# Shaping a helical minibinder to a DUF4440 protein

A tyrosine on one of the target's strands offers a binder both an aromatic ring to lean on and a hydroxyl for hydrogen bonding. It belongs to a DUF4440 domain-containing protein from Legionella israelensis, and the sequence here may be just one domain of that protein. All structures and binding effects below are computed, not measured.

Target: MPIGQEEIIELSHQFHNLVMVKKGNAEQQSEFFLYPEPRIFLLHGEDVSLQKNHEIHQKLIDEIHIPQKSWLITPLCNDPERVRAVGCVYWEGRVRHSKNREKIKCFVGEDWIVQRTSDGQLKFVLYINAYHHFLPDSAKISF

Starting binder, 70 residues: MKLTEKEKNARIVLLQAILEVREFKDILKDYTEEDKDDFIESLKSYLKRKGISPEVFKKELEKIKEVLNE

This is the structural model for those sequences.
């Protein structure tokens, strides 16, 4: 079954809800990845563990994520069940325990490789934040 | 003017950026010129991390800036 827009958007919702809303730990996050002990690539090309990603998101509250509706999806190696998906996710959050709870508003350019496994589930093979750009009134933080 | 595979892959991200700007224009409409330049610089930084001179995609970067100004 070819991987399409609706499945990529649903994967975005499921993973980001786990990470941003439910504050899922590294083991819970790993269920979304094809290989054990995955690395994810954040701003400026820095790769981090899923544990580090968990720690980052524990510092945030009121997170939301809105995936773009139109992703650029390209089958890899003529396999319709392994694709490159390029899109954007709009992201908001607030820093826990800061004065005034500074608000982050950011567009995240996403560049993923995704594969459907034999049980029909989508798994990340590669998870890259290609770029971040913050809205004018956003807190400007470094990750 | 053939692009390497690395350059072809990076171009997809730049094309997506055009789609992002159009889809989210209501949020982006309040960008200052500094905010627009910062966005372009984030894309240039992405290219540099991939080992690609931003000059290779000057036209794409100019198009993204143009769409930001619509």
């Amino acid at each position: 079954m070819p991987i399409g827009q609706e499945e990529i958007i649903e994967l975005s919702h499921q993973f980001h809800n786990l990470v941003m809303v439910k504050k899922g730990n590294a083991e819970q996050q790993s269920e979304f990845f094809l290989y054990p002990e995955p690395r994810i690539f954040l701003l400026h090309g820095e790769d981090v563990s899923l544990q580090k990603n968990h720690e980052i998101h524990q510092k945030l509250i009121d997170e939301i994520h809105i995936p773009q509706k139109s992703w650029l999806i390209t089958p890899l190696c003529n396999d319709p069940e392994r694709v490159r998906a390029v899109g954007c996710v709009y992201w908001e959050g607030r820093v826990r325990h800061s004065k005034n709870r500074e608000k982050i508003k950011c567009f995240v350019g996403e560049d993923w490789i995704v594969q459907r496994t034999s049980d029909g589930q989508l798994k990340f093979v590669l998870y890259i934040n290609a770029y971040h750009h913050f809205l004018p009134d956003s807190a400007k933080i470094s990750f | 003017m053939k692009l390497t595979e690395k350059e072809k892959n990076a171009r997809i991200v730049l094309l997506q950026a055009i789609l992002e700007v159009r889809e989210f224009k209501d949020i982006l409409k309040d960008y200052t010129e500094e905010d627009k330049d910062d966005f372009i610089e984030s894309l240039k930084s992405y290219l540099k991390r991939k080992g690609i001179s931003p000059e290779v995609f000057k036209k794409e970067l100019e198009k993204i800036k143009e769409v930001l100004n619509e």

The binder's helix 1 crosses target R84, V86, L72, C88 and F107. A loop then passes target H133 and P136, and helix 2 runs back beside A130 and that tyrosine, Y131. Changes always refer to the binder. Each variant is made from, and compared with, the best design so far, called the working design.

## Helix 1 and its neighbours

Q: What does Q16A, in the middle of helix 1, do?

A: It brings a predicted gain and becomes the working design. The glutamine lay against target V86 and G87, while the alanine touches L72 and V86. Binder F24 also reaches target Y90, though E20 loses its hydrogen bond to target H133. A small, helix-favoring residue may let the helix settle differently against the strands.

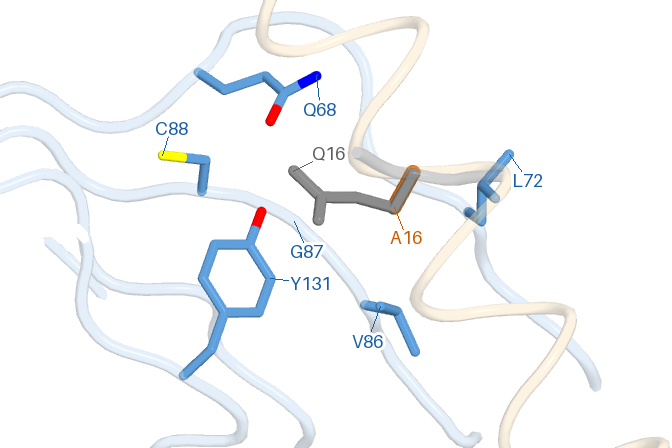
Q16A near target L72, V86 and G87, with the old side chain in gray, the new one in orange and target residues in blue. Each close-up shows one of several predicted models, with close polar atoms joined by dashes; the text counts only contacts that most of the models share.

Q: How does I12H + A16L + L28M + L43E fare?

A: Predicted affinity decreases sharply, and the variant is dropped. The original residues made largely nonpolar contacts: I12 and A16 with target L72 and V86, L28 with F107, and L43 with Y131. The variant has no reliable placement on the target. Added polarity at 12 and 43 or crowding at 16 could be responsible.

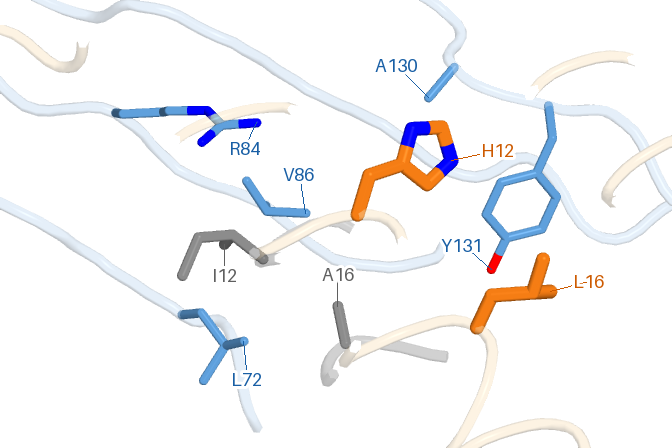
I12H and A16L, overlaid on the earlier pose, near target L72, R84 and V86.

Q: What follows from I12L + V13A + I27D + L43A?

A: A large predicted loss follows, and no dependable pose emerges. Binder V13 and L43 both met target Y131, and I27 met F107. Shortening the first two and charging the third plausibly strips away nonpolar packing, although no change is tested separately. The working design stays.

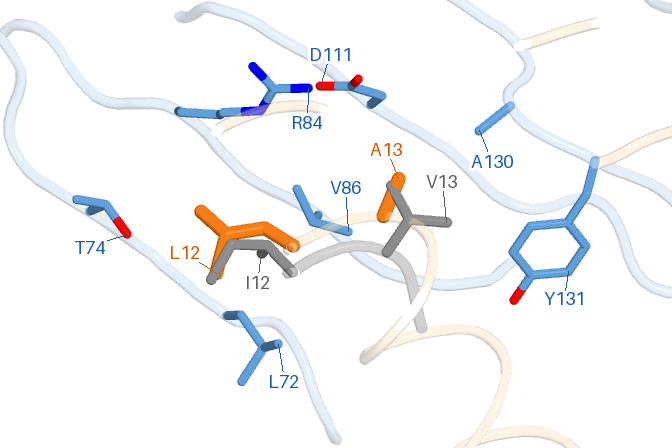
V13A and I12L near target L72, V86, A130 and Y131.

Q: What happens with E23V, further along helix 1?

A: The modelled interaction gets weaker, so E23 stays. The glutamate lay beside target Q68 and K69 and hydrogen-bonded to the backbone of K69 and S70. Valine has no polar tip and keeps no consistent contact. The pose shifts too, suggesting that the link to this target loop helps position the helix.

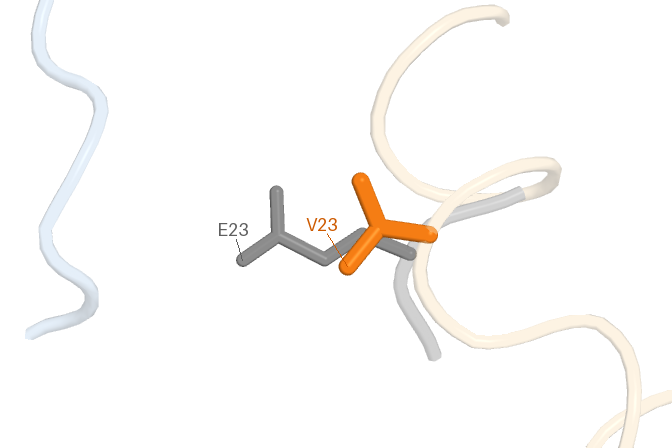
E23V, with the old binder overlaid on the new pose and no target residue close enough to draw.

Q: And A16V?

A: This single change causes a large predicted loss and is discarded. Alanine fitted against target L72 and V86, but with valine the binder finds no convincing pose. Valine branches right beside the backbone and favors helices less, so it may be awkward where alanine and the longer glutamine both fit.

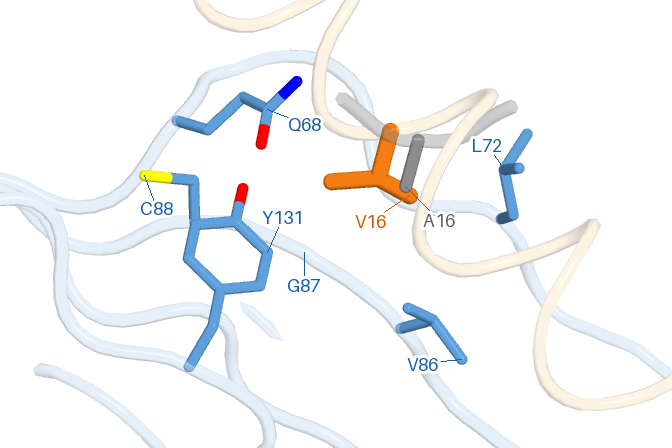
A16V near target L72, V86 and G87.

## Helix 2 and the strand contacts

Q: What is the effect of D38T, in helix 2?

A: Predicted affinity decreases, and D38 is retained. The aspartate only grazed target H133, and the threonine makes no lasting contact. Binder A16 also loses touch with target L72. These small differences do not clearly explain the result.

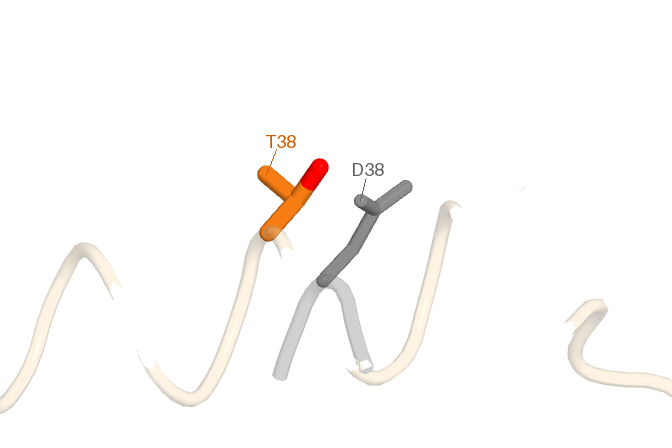
D38T, with no target residue close enough to draw.

Q: What does the pair V13A + I27D do?

A: The modelled interaction gets much weaker, and the pair is rejected. V13 rested on target A130 and Y131, and I27 on F107, whereas the variant cannot be placed with confidence. These two changes from the earlier group are therefore enough for a large predicted loss. Either the smaller side chain or the charge beside an aromatic ring could be the cause.

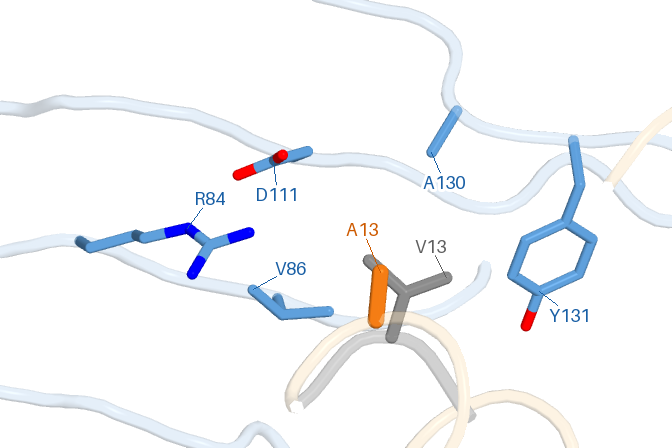
V13A near target V86, A130 and Y131.

Q: How does N9Y + S42W, one change in each helix, turn out?

A: It gives a large predicted loss and is not kept. Tyrosine 9 still touches target R84, but the backbone hydrogen bond made by N9 is gone. Serine 42 brushed target Y131, H132 and H133, while tryptophan only skims H132. The bulky rings may disturb the fit, since contacts with target L72 and C88 also disappear elsewhere.

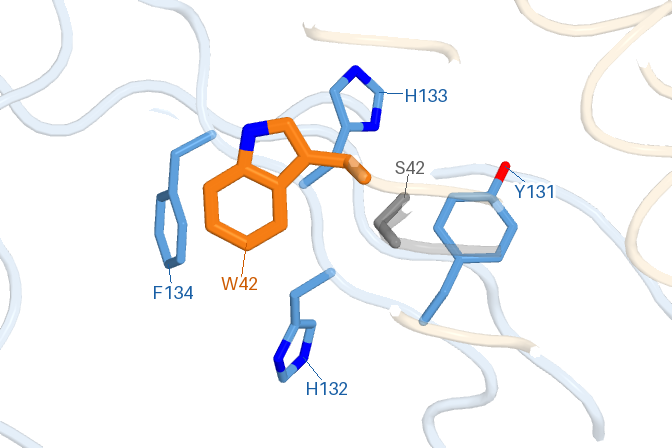
S42W near target Y131, H132 and H133.

Q: What about I12T, early in helix 1?

A: Predicted affinity increases, and T12 joins the working design. Threonine touches the same target residues as isoleucine: L72, R84 and V86. Binder V13 now reaches V86 too, and S42 hydrogen-bonds to the backbone of target H132. A smaller, partly polar side chain may suit this border between nonpolar residues and an arginine.

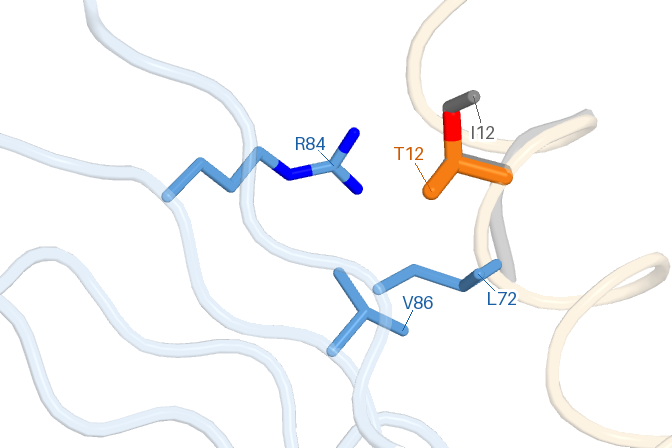
I12T near target L72, R84 and V86.

## Around target F107

Q: What comes of L15P + F24L + D35E + Y46D?

A: The result is a large predicted loss, so none is carried forward. The binder adopts a different pose. Position 15 moves from the edge of target L72 to F107 and H133, and position 46 from A130 to H133. Leucine 24 keeps target Y90 and F107 but loses Q68 and C88, while position 35 stays on P136. A helix-disrupting proline is a plausible culprit, though it is not isolated.

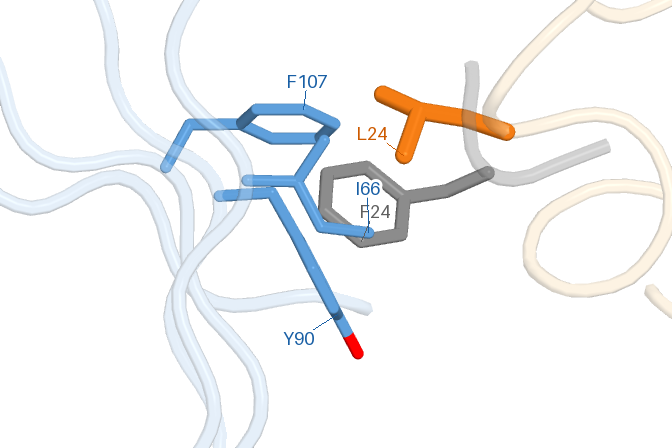
F24L near target I66, Y90 and F107, with the old binder overlaid on the new pose.

Q: How does E20L + D38T compare?

A: Predicted affinity is about the same, and the working design stands. Leucine keeps the glutamate's contacts with target C88 and F107 but cannot make its hydrogen bond to Y131. Position 38 stays at the fringe of target H133. D38T alone gave a predicted loss earlier, so either leucine offsets it or its effect depends on the background.

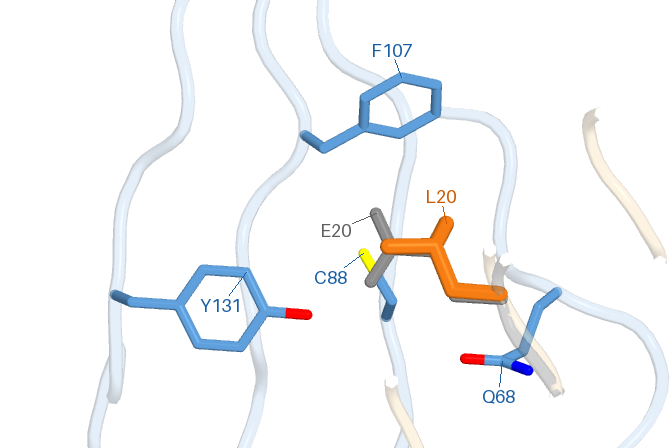
E20L near target C88, F107 and Y131.

Q: And E20Q on its own?

A: The modelled interaction is essentially unchanged, and E20 remains for now. Glutamine preserves both the packing against target C88 and F107 and the hydrogen bond to Y131. The negative charge appears dispensable here.

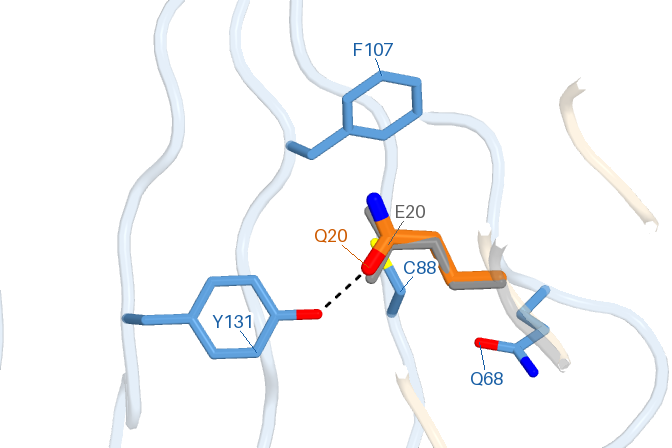
E20Q near target C88, F107 and Y131.

## Beside target Y131

Q: What does E34K + S42T, both in helix 2, do?

A: The modelled interaction gets stronger, and both changes enter the working design. Position 42 gives up its hydrogen bond to the backbone of target H132, keeps H133 and gains Y131, perhaps through threonine's extra methyl group. Position 34 has no stable target contact before or after. Its charge reversal could still matter, so the credit cannot be divided.

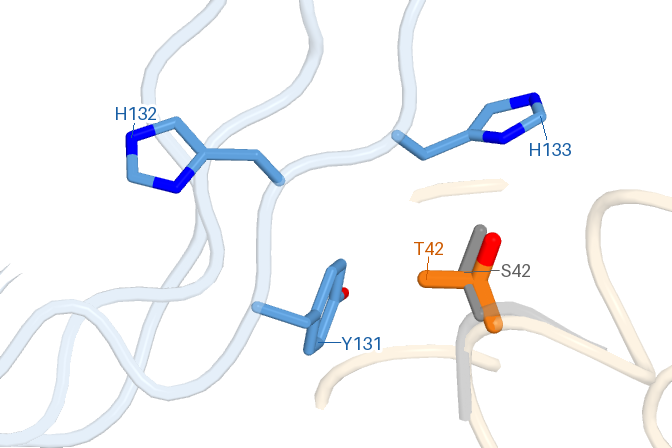
S42T near target Y131, H132 and H133.

Q: What happens with Y46R?

A: Predicted affinity decreases steeply, and Y46 stays. The tyrosine covered target A130, whereas arginine lies against Y131. Binder T42 loses target Y131 and H133, and V13 loses V86, although E20 gains a hydrogen bond to H133. A flexible, charged chain seems a poor substitute for a ring that may support the surrounding packing.

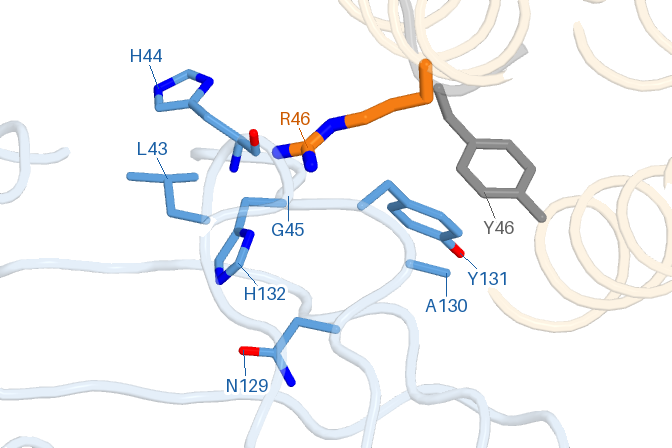
Y46R near target H44, A130 and Y131.

## Across the middle of the site

Q: How does A16L + A17M + L28V + F39T fare?

A: It produces a large predicted loss and is set aside. A16 sat against target L72 and V86, A17 just reached Y131, L28 met F107 and F39 met H133. No trustworthy pose remains. Enlarging two alanines that face the target could crowd the interface, but the smaller residues at 28 and 39 may also contribute.

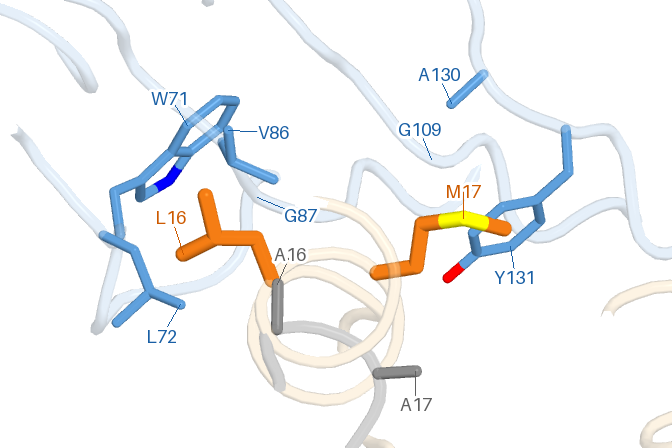
A16L and A17M, overlaid on the earlier pose, near target L72, V86 and Y131.

Q: What is the outcome of A16Q + E20Q + F24S + L28F?

A: Predicted affinity increases, and all four changes pass into the working design. The restored Q16 keeps target L72 and V86, adds G87 and hydrogen-bonds to the backbone of S70. Q20 now hydrogen-bonds to target Q68 instead of Y131. Serine 24 largely gives up the phenylalanine's contacts with target Q68, Y90 and F107, while F28 takes over from leucine against F107.

Removing the ring at 24 may make room for the glutamines to engage the target loop. No single change can claim the gain, and the earlier preference for alanine at 16 may depend on its neighbours.

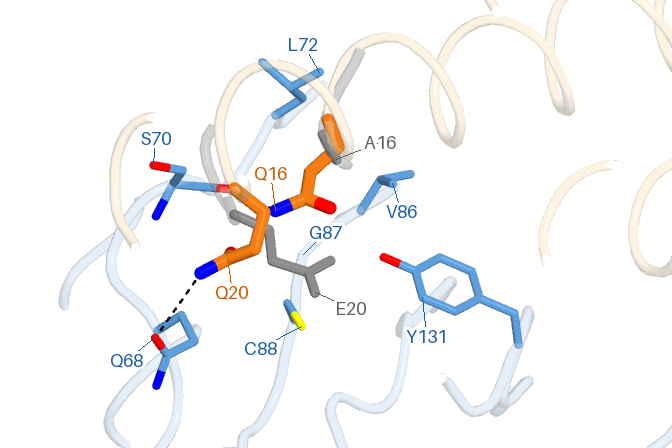
A16Q and E20Q near target Q68, S70, L72, V86 and C88.

Q: What does V13M + Q20T do?

A: Predicted affinity holds about level, so the pair is not adopted. Methionine keeps valine's contacts with target V86, A130 and Y131 and extends to G109 and D111. Threonine 20 touches target C88 and F107 but drops the hydrogen bond to Q68, which binder S24 now makes. The differences may cancel, or each may matter little.

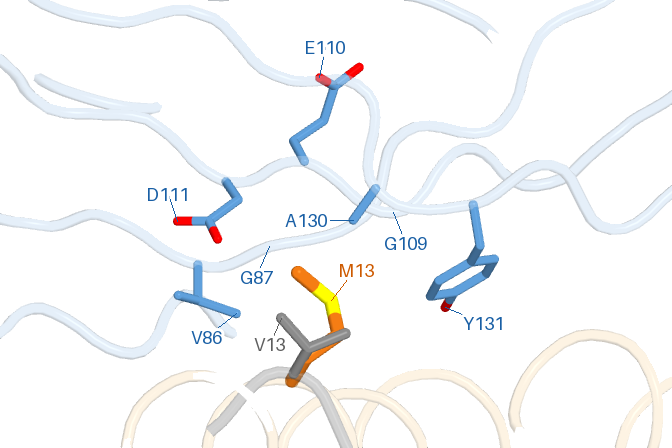
V13M near target V86, G109, D111, A130 and Y131.

## The flanking loops and target H133

Q: How does E23D + R49M turn out?

A: There is no clear predicted change, and the working design is kept. The shorter aspartate loses the bonds to the target backbone but still touches K69 and hydrogen-bonds to S70. Methionine 49 loses arginine's bond to the backbone of target A130 and lies against H44 and G45. Unlike valine, aspartate preserves a polar link at 23, which may be enough.

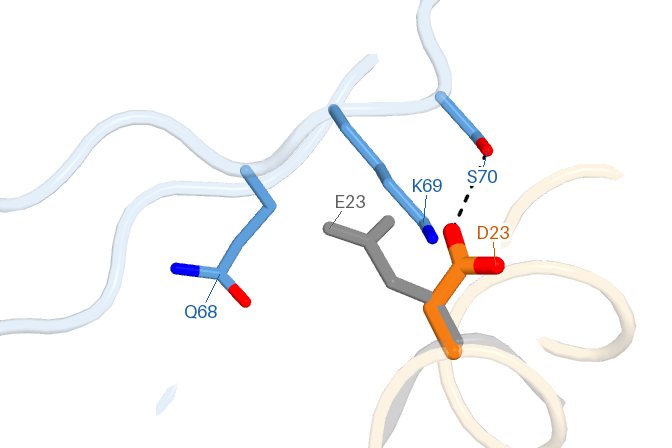
E23D near target Q68, K69 and S70.

Q: And F39A, in helix 2?

A: The modelled interaction stays much the same, and F39 is left in place. Its ring contacted target Y131 and H133, while alanine hardly reaches H133. Binder T42 picks up a contact with H133, which may compensate. Even a large interface residue can contribute little to the prediction.

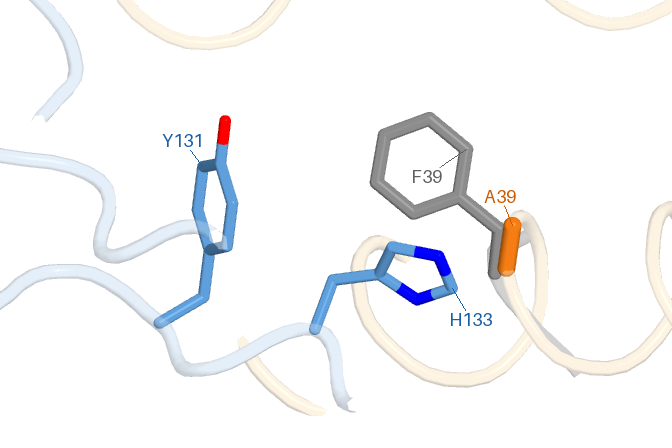
F39A near target Y131 and H133.

## The resulting design

The best design overall is the one made by A16Q + E20Q + F24S + L28F. It differs from the start by I12T + E20Q + F24S + L28F + E34K + S42T, with position 16 back at glutamine. It shows a large predicted gain over the start, and its interface is modelled with confidence.

Final binder: MKLTEKEKNARTVLLQAILQVRESKDIFKDYTEKDKDDFIETLKSYLKRKGISPEVFKKELEKIKEVLNE

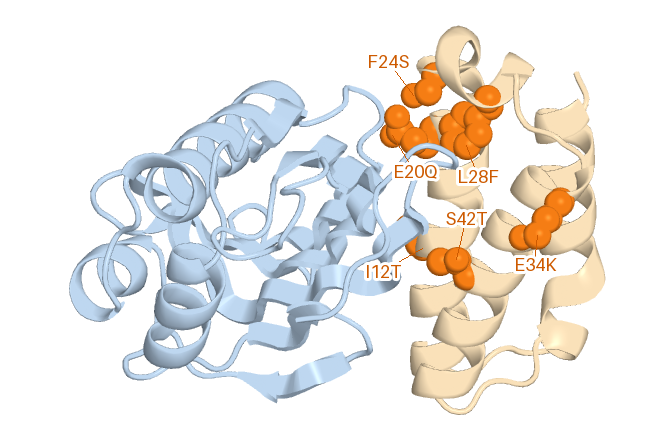
The whole final complex, with the target in pale blue, the binder in pale orange and side chains that differ from the start as orange spheres.

## What this target wants

Along the target's strands, the predictions favor a close fit from helix 1. Threonine is preferred to isoleucine at binder position 12, against target L72 and V86. Position 13 takes valine or methionine beside target A130 and Y131. Position 16 suits alanine or glutamine, depending on context.

Toward the target's Q68 to S70 loop, the predictions favor a hydrogen-bonding side chain at binder position 23, such as glutamate or aspartate. Position 20 is permissive and needs no charge. The best design combines Q16, Q20 and a small S24 here, with nonpolar I27 and F28 covering target F107.

On helix 2, the clearest predicted preference is for tyrosine over arginine at 46, above target A130. The best design also sets T42 and L43 against target Y131, while the ring at 39 appears optional. Binder N9 and Y31 hydrogen-bond to target R84 and H133 at opposite ends of the site, though neither is tested alone.

The predictions argue against valine at 16 or 23 and arginine at 46. They also disfavor V13A + I27D, N9Y + S42W and the groups containing leucine at 16 or proline at 15, where the responsible change remains uncertain.